# Mutating a nanobody against an Imm33-like domain-containing protein

A tryptophan lay beside an aspartate on the strands forming the binding site of this bacterial Imm33-like domain-containing protein.

Target sequence: MQNAARTLPNARQKQTCDKYQLPQHPPEDMVAIALDTLQSSPIYGTRIALPENGTISWFIHCGEHSSESGFYQALHTCHLEDTLPEVVPYLFLPEGTKFIIDRAGYEDVWTDETE

Starting nanobody: QVQLQESGGGLVQPGSSLRLSCAASGFTFDKYNMHWVRQAPGKGPEWVSIINRNGNRVNYATSVKGRFSISRDNPSKTLYLQMNSLRPEDSAVYYCARYDSSSEYSGGDPGWYYYRGQGTQVTVSS

The two are predicted to dock like this:
């Protein structure tokens, strides 16, 4: 499906937001993803509050994180279905959401919101 | 502040078992997933296992699956790693970790950080 469909979640994306009782928030056109890590596990994602003038809120990597320059690459969000489809159901989770998933049924989704 | 203290390591023969413990303080333990990470001399850190906040979902690196078992006791704020059928390749310093992304921004990369202790040495040799 084309980029125009990203303003509305697909059924799995809606189901994920409903499961965690979280509002739906459309992803940006791009995500930050560590493409050299895709063979590792687990899969980690965090959605930051979009900074002023920022265009990417989702940061995704697998296995070990690195703070070295160039660890993340920008990828069109619509390409995730081909590149790392396991994260697609989570893309409508709101800013502040984190997830850890794998390819074998592990799933943990939470936010940093506190009492 | 986050504090983690690992214990239970030692020198053992191949095929032995060890149980590692990690005492946690300085954060609300039951609101965080927890990890074990290990580091052998001259190598980078290797993820070993993860357990979710209430302890009902776990996973392992392929190299240890079937031999290691992660668990947690939230009331006592303690994380465990049961290591069975130990092999020389398992020799490493083992760290208990809260692996979490930073809520602080610095140029748009939140980062993912280990909060970990000093580690406990496991040495498997004949």
């Amino acid at each position: 499906m084309q980029n125009a469909a990203r303003t509305l979640p697909n059924a799995r994306q809606k189901q994920t937001c409903d499961k965690y009782q979280l509002p739906q928030h459309p992803p940006e056109d791009m995500v930050a993803i560590a493409l050299d890590t895709l063979q590792s596990s687990p899969i980690y994602g965090t959605r930051i509050a979009l900074p002023e003038n920022g265009t990417i809120s989702w940061f995704i990597h697998c296995g070990e994180h690195s703070s070295e320059s160039g660890f993340y690459q920008a990828l069109h969000t619509c390409h995730l279905e081909d590149t790392l489809p396991e994260v697609v159901p989570y893309l409508f989770l709101p800013e502040g959401t984190k997830f850890i998933i794998d390819r074998a049924g592990y799933e943990d989704v939470w936010t940093d919101e506190t009492e | 502040q986050v504090q983690l203290q690992e214990s239970g390591g030692g020198l053992v023969q191949p095929g032995s078992s060890l149980r590692l413990s990690c005492a946690a303080s300085g954060f609300t333990f039951d609101k965080y997933n927890m990890h074990w990470v290990r580091q052998a001399p001259g190598k980078g850190p290797e993820w070993v296992s993860i357990i979710n906040r209430n302890g009902n979902r776990v996973n392992y690196a392929t190299s240890v699956k079937g031999r290691f078992s992660i668990s947690r006791d939230n009331p006592s704020k303690t994380l465990y790693l049961q290591m069975n059928s130990l092999r020389p390749e398992d020799s490493a310093v083992y760290y208990c970790a809260r692996y979490d992304s930073s809520s602080e921004y610095s140029g748009g990369d939140p980062g993912w950080y280990y909060y970990r202790g000093q580690g406990t040495q496991v040495t498997v040799s004949s």

That target pair, W110 and D108, faced the binder's CDR1 and CDR2, while CDR3 covered target Y44, H61 and H65. Numbering is sequential along each chain, and all mutations are in the binder. The structures and every shift in binding were computed, and none was checked by experiment. Each candidate was made from, and compared with, the best design so far, called the template.

## 1. K31H/G111Y

K31 in CDR1 formed a salt bridge with target E115, and G111 in CDR3 grazed target H65. Predicted affinity fell. The candidate could not be placed reliably, so contacts offered no explanation.

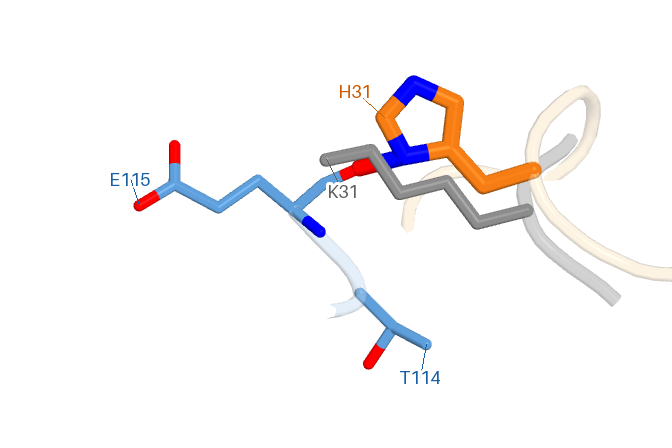
K31H near target T114 and E115, with the old side chain gray, the new one orange and target residues blue. The close-ups each come from a single predicted structure, whose polar contacts are dashed; only those that persist from model to model count as bonds in the text.

## 2. N33R/V58F

N33 in CDR1 hydrogen-bonded to target D108, and V58 in CDR2 brushed target Y106. Predicted affinity rose sharply, and this became the template.

R33 lay against target I100 and W110 and made salt bridges with D108 and E115, while binder R53 lost its bridge to D108. F58 stayed peripheral. Arginine's long, charged side chain probably suited this hydrophobic patch edged with acids, though neither mutation was tested alone.

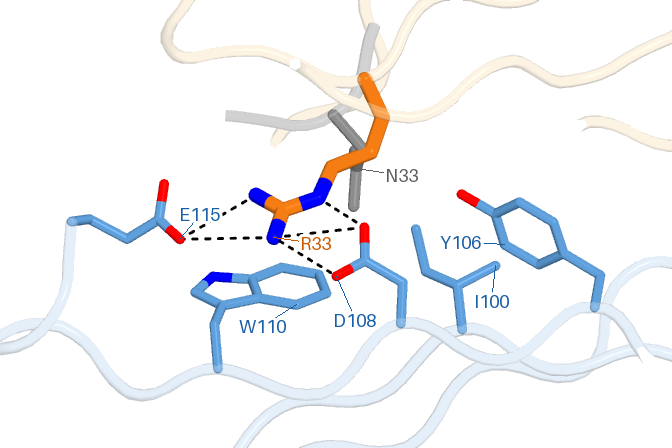
N33R among target I100, D108, W110 and E115.

## 3. R33L/D109G

R33 bridged target D108 and E115, while D109 in CDR3 rested on target F59 and Y72. The candidate was a poorer predicted binder. Leucine kept the hydrophobic contacts with target I100 and W110 but neither salt bridge, a plausible cost. G109 hardly reached the two aromatic rings.

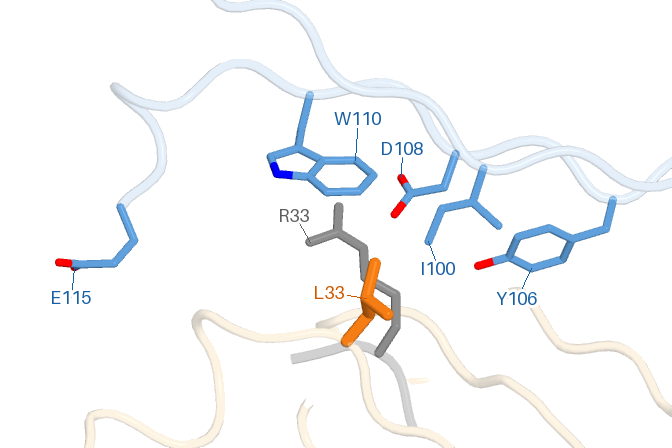
R33L with target I100, D108, W110 and E115.

## 4. R33N/Y114M

R33 spanned the patch around target W110, and Y114 in CDR3 leaned on target E64. The pair was predicted to weaken binding. N33 offered only a hydrogen bond to target D108, and M114 found no lasting partner. Either loss could have mattered.

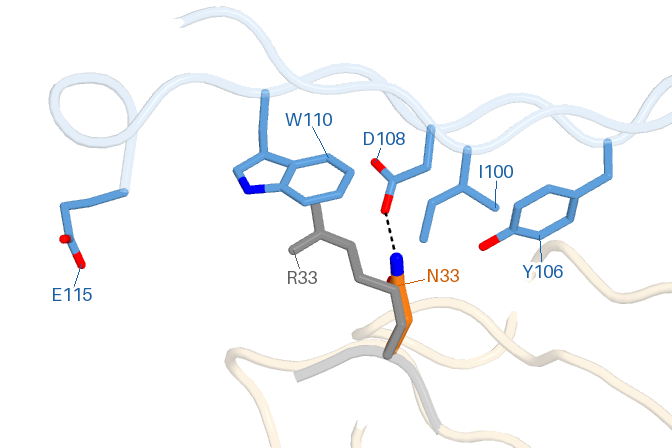
R33N facing target I100, D108 and W110.

## 5. D109G

D109, against target F59 and Y72, was now mutated alone. Predicted affinity rose, and G109 entered the template.

Glycine made little contact itself, but nearby binder S106 gained a backbone hydrogen bond to target H65 and settled against S67. Removing the side chain may have let CDR3 sit more comfortably. The result also pointed to R33L as the liability in candidate 3.

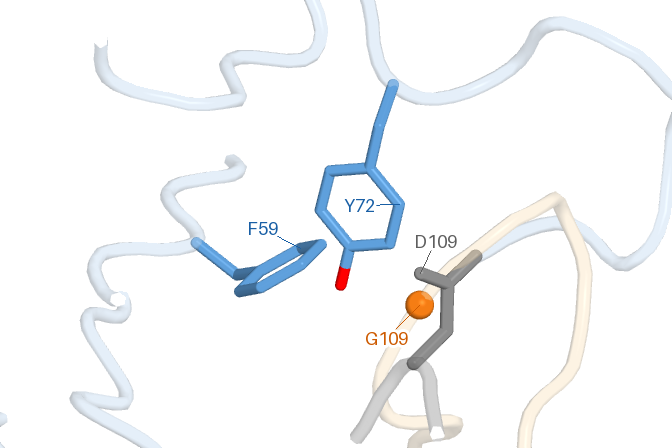
D109G beside target F59 and Y72.

## 6. N52W/Y105E

N52 in CDR2 skimmed target Y106 and D108, and Y105 in CDR3 just reached target I48. Predicted affinity fell steeply. No dependable binding geometry emerged, so crowding by the tryptophan was only a guess.

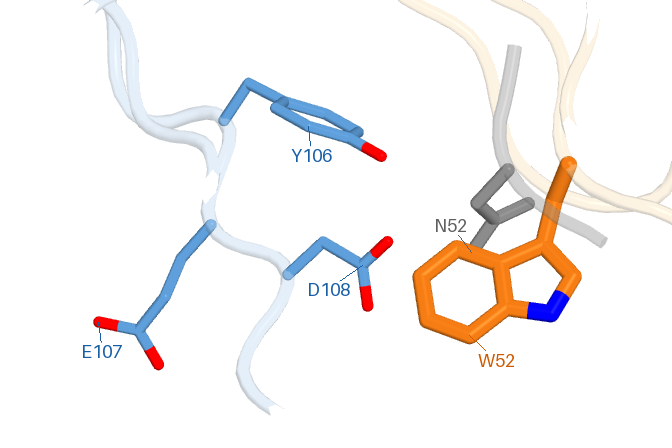
N52W near target Y106, E107 and D108.

## 7. S101R/G108R

In CDR3, S101 hydrogen-bonded to target K98, and G108 lightly touched target F59 and Y72. This was a much poorer predicted binder. R101 brought its positive charge against target K98, R108 met target S69, and binder S106 lost its contacts. Repulsion and a displaced loop were both plausible causes.

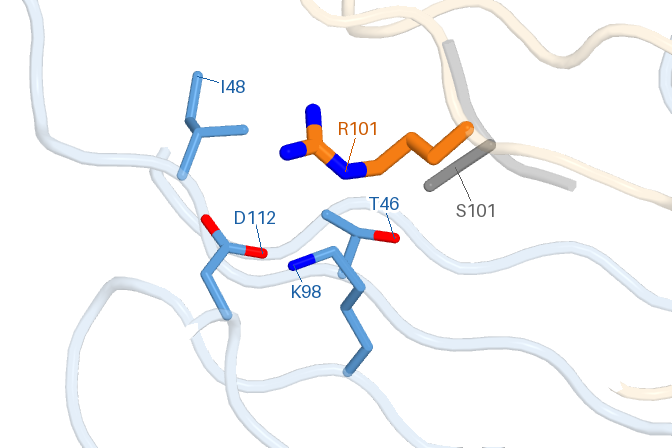
S101R with target T46, I48, K98 and D112.

## 8. I50L

I50 in CDR2 sat against target I100 and Y106. Predicted affinity was essentially unchanged, and the template kept isoleucine. Leucine held only the Y106 contact, suggesting some tolerance in hydrophobic shape here.

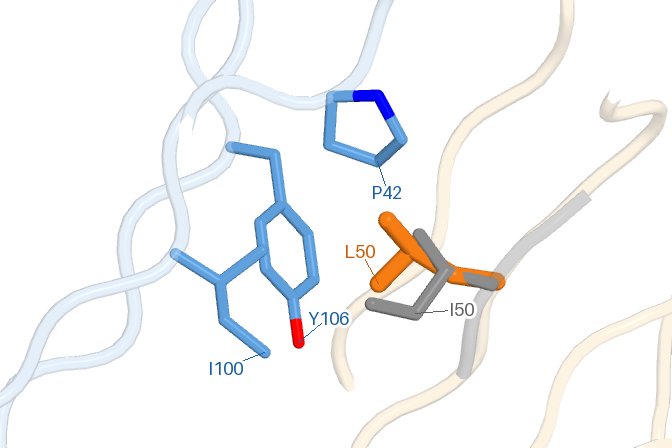
I50L among target P42, I100 and Y106.

## 9. R33N/N54D

R33 paired with target D108 and E115, whereas N54 in CDR2 had no consistent partner. The mutations were predicted to weaken binding greatly. N33 touched target I100 and hydrogen-bonded to D108, but both of arginine's bridges were gone. D54 stayed out of contact, although its charge may have been unwelcome near an acidic surface.

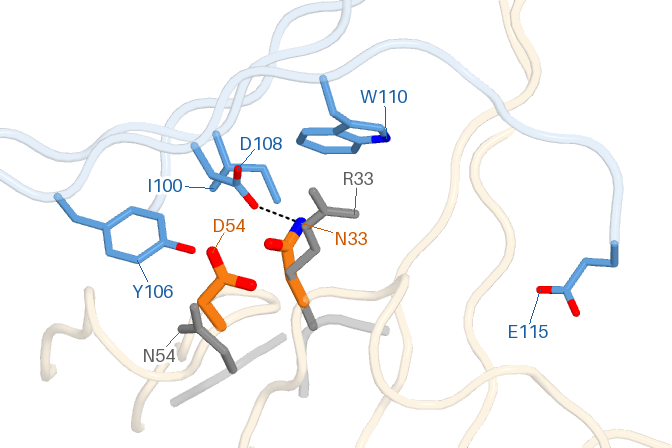
R33N/N54D with target I100, D108 and E115.

## 10. F58K/Y105D

F58 and Y105 made glancing contacts with target Y106 and I48, respectively. Predicted affinity fell. Both replacements stayed marginal, but binder S106 let go of target H65 and S67, so the cost may have been indirect.

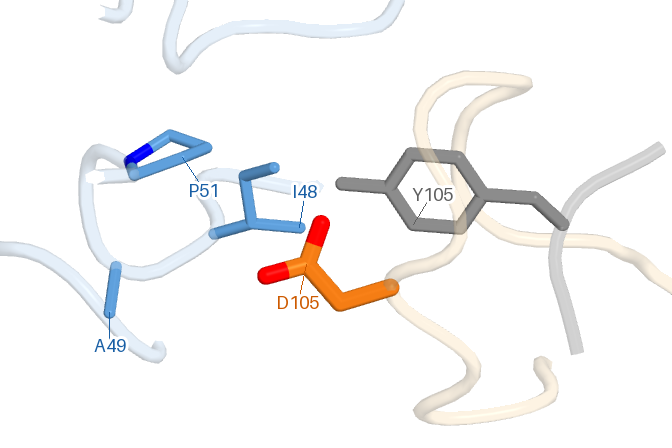
Y105D near target I48, A49 and P51, with the old binder laid onto the new pose.

## 11. Y99E/Y105R

Y99 in CDR3 lay on target Y44 and hydrogen-bonded to H61 and the backbone of G63 and H65. Binder Y105 grazed target I48. The result was a poorer predicted binder.

E99 lost that whole network, while R105 made firmer contact with I48. The likelier cause was the missing tyrosine, which had supplied both a ring and a well-placed hydroxyl.

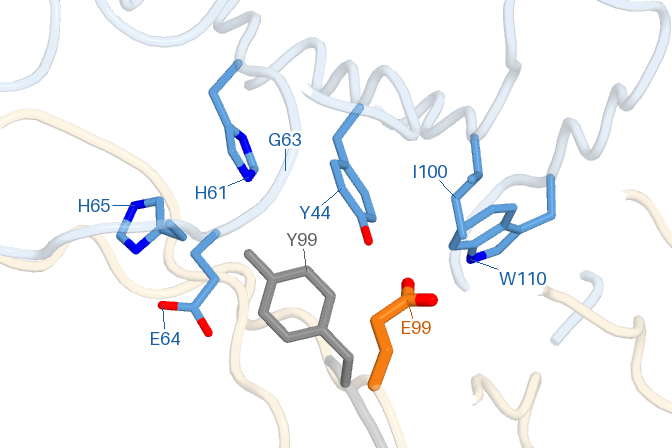
Y99E among target Y44, H61, G63 and H65.

## 12. F58Y/G109N

F58 brushed target Y106, and G109 scarcely met target F59 and Y72. Binding was predicted to weaken. Y58 remained peripheral, and N109 pressed on F59 and Y72 while binder S106 lost its contacts. As with aspartate, a side chain at 109 seemed to compromise the neighbouring loop.

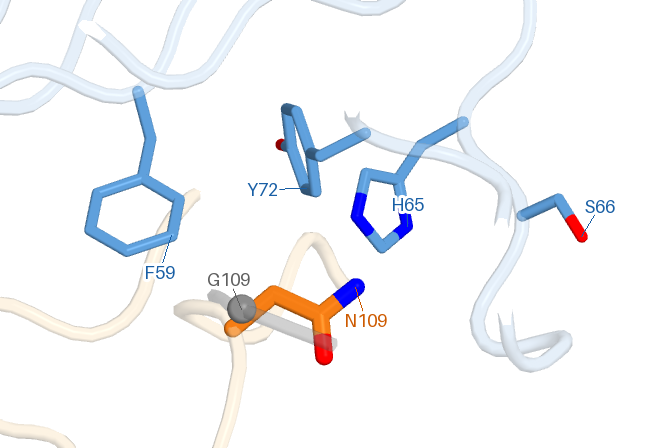
G109N with target F59, H65 and Y72.

## 13. R33Q/G109D

R33 engaged target I100, W110 and the two flanking acids, while G109 sat loosely by target F59 and Y72. Predicted affinity fell. Glutamine preserved the packing and hydrogen-bonded to target D108, but could form no salt bridge. D109 returned to target Y72, undoing an earlier gain, so both mutations may have contributed.

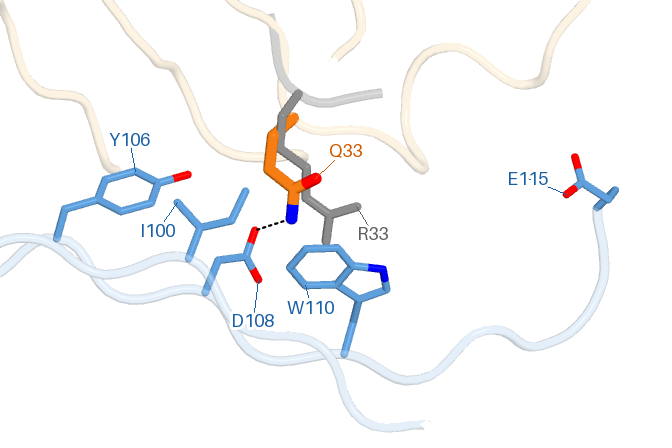
R33Q beside target I100, D108, W110 and E115.

## 14. G109F/W112T

G109 skirted target F59 and Y72, and W112 in CDR3 nestled against target Y44, H61 and H65. This candidate was a poorer predicted binder. F109 reached Y72, but T112 retained only Y44, and binder Y99 lost its hydrogen bonds. The large indole may have helped hold that tyrosine in place.

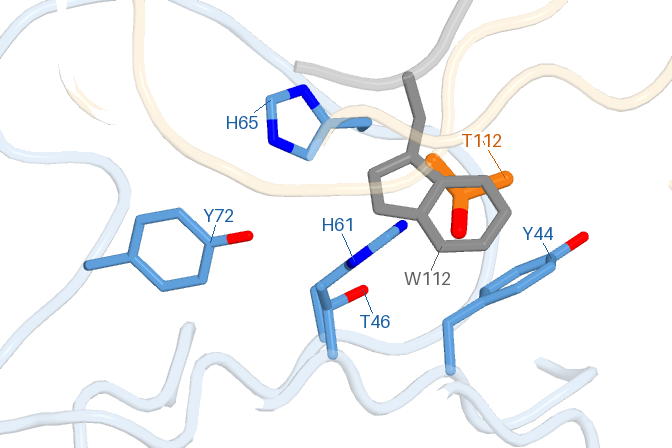
W112T among target Y44, H61 and H65.

## 15. R57I/F58Y

In CDR2, R57 rested on target Y106, which F58 only grazed. Predicted affinity fell. The new residues made the same contacts, leaving the decline unexplained.

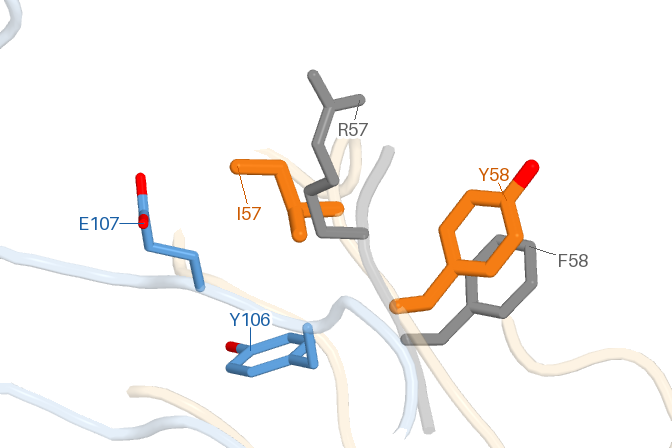
R57I/F58Y near target Y106 and E107.

## 16. R33W/F58K

R33 held target D108 and E115, with F58 at the edge of target Y106. Predicted affinity fell sharply, and the complex could not be modelled with confidence. Losing arginine's charge would fit the other substitutions at 33, but F58K had also appeared in a poorer predicted binder.

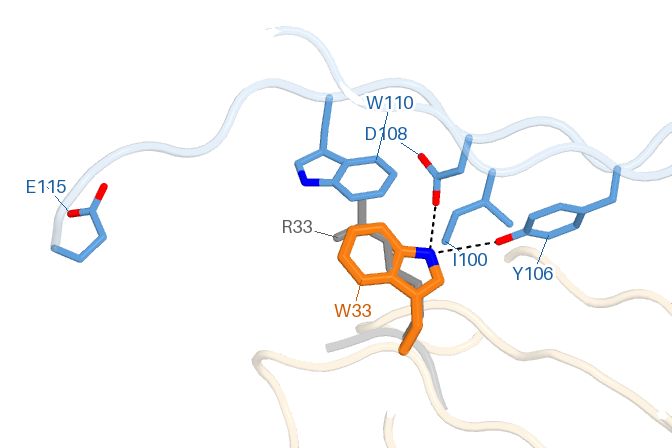
R33W with target I100, D108, W110 and E115.

## 17. R53K/N59D

In CDR2, R53 formed a salt bridge with target E115, while N59 hydrogen-bonded to target D102 and touched Y106. This was a better predicted binder and became the template. K53 kept the bridge, but D59 lost the hydrogen bond and sat near the like charge of D102. These contacts did not account for the gain.

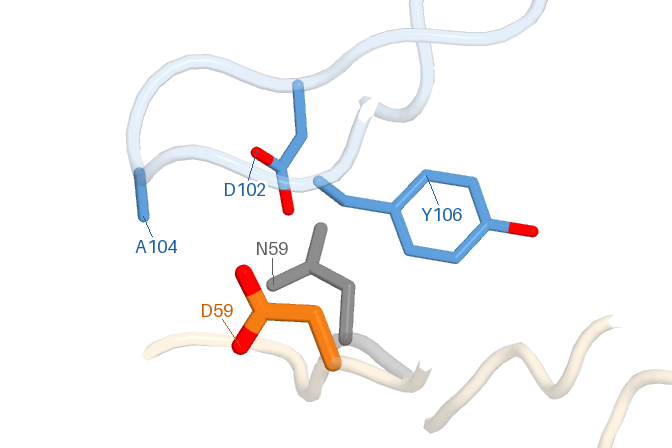
N59D beside target D102, A104 and Y106.

## 18. Y113K/Y114L

At the end of CDR3, Y113 had no stable target contact, and Y114 lay against target E64. The pair was predicted to strengthen binding and was kept. K113 found no partner, L114 only brushed E64, and binder P110 gained packing with target Y72, while binder R33 lost its bridge to E115. Extra positive charge may have suited the acidic site, but the contacts gave no clear reason.

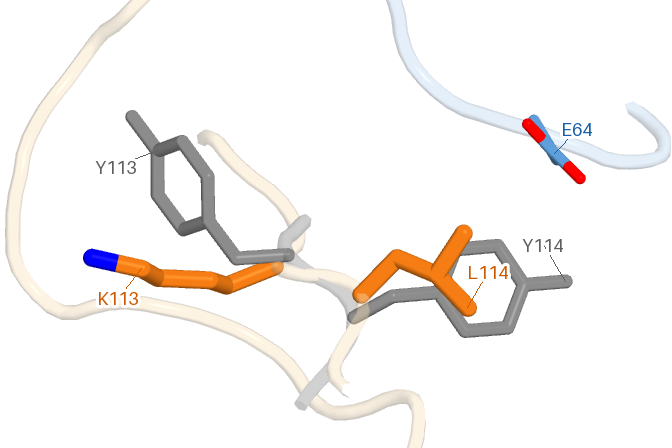
Y113K/Y114L near target E64.

## What the target wants from a binder

Candidate 18 was the best overall, carrying N33R/R53K/V58F/N59D/D109G/Y113K/Y114L. It was a far better predicted binder than the start, with a confidently modelled interface.

Final sequence: QVQLQESGGGLVQPGSSLRLSCAASGFTFDKYRMHWVRQAPGKGPEWVSIINKNGNRFDYATSVKGRFSISRDNPSKTLYLQMNSLRPEDSAVYYCARYDSSSEYSGGGPGWKLYRGQGTQVTVSS

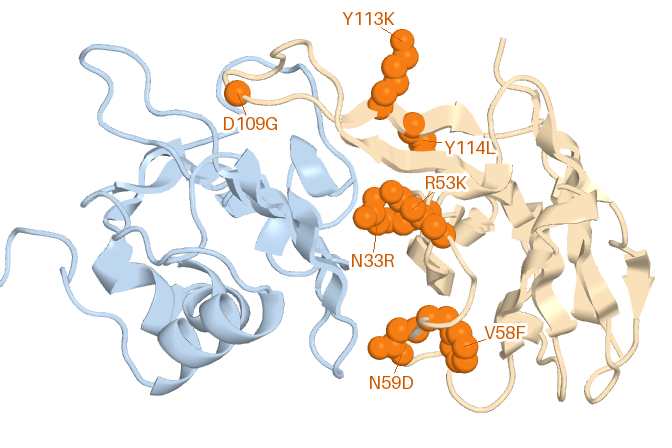
The final complex, with the target pale blue, the binder pale orange and side chains that differ from the start as orange spheres.

The predictions favored two anchors. One was arginine at binder position 33, long enough to lie on target W110 and charged to pair with D108. The other was the binder's aromatic pair Y99 and W112, set against target Y44, H61 and H65. Around them, binder W47 covered target S41 and P42, an aliphatic residue at 50 met target Y106, and binder P110 lay on target T46, F59 and Y72. Glycine was preferred at 109, apparently letting the CDR3 backbone hydrogen-bond to the target.

The predictions disfavored neutral replacements for binder R33, nonaromatic residues at 99 or 112, a side chain at 109, tryptophan at 52, and positive charge beside target K98. Most of those warnings came from paired mutations, so they were less certain than the preference for glycine over aspartate at 109, which was tested alone.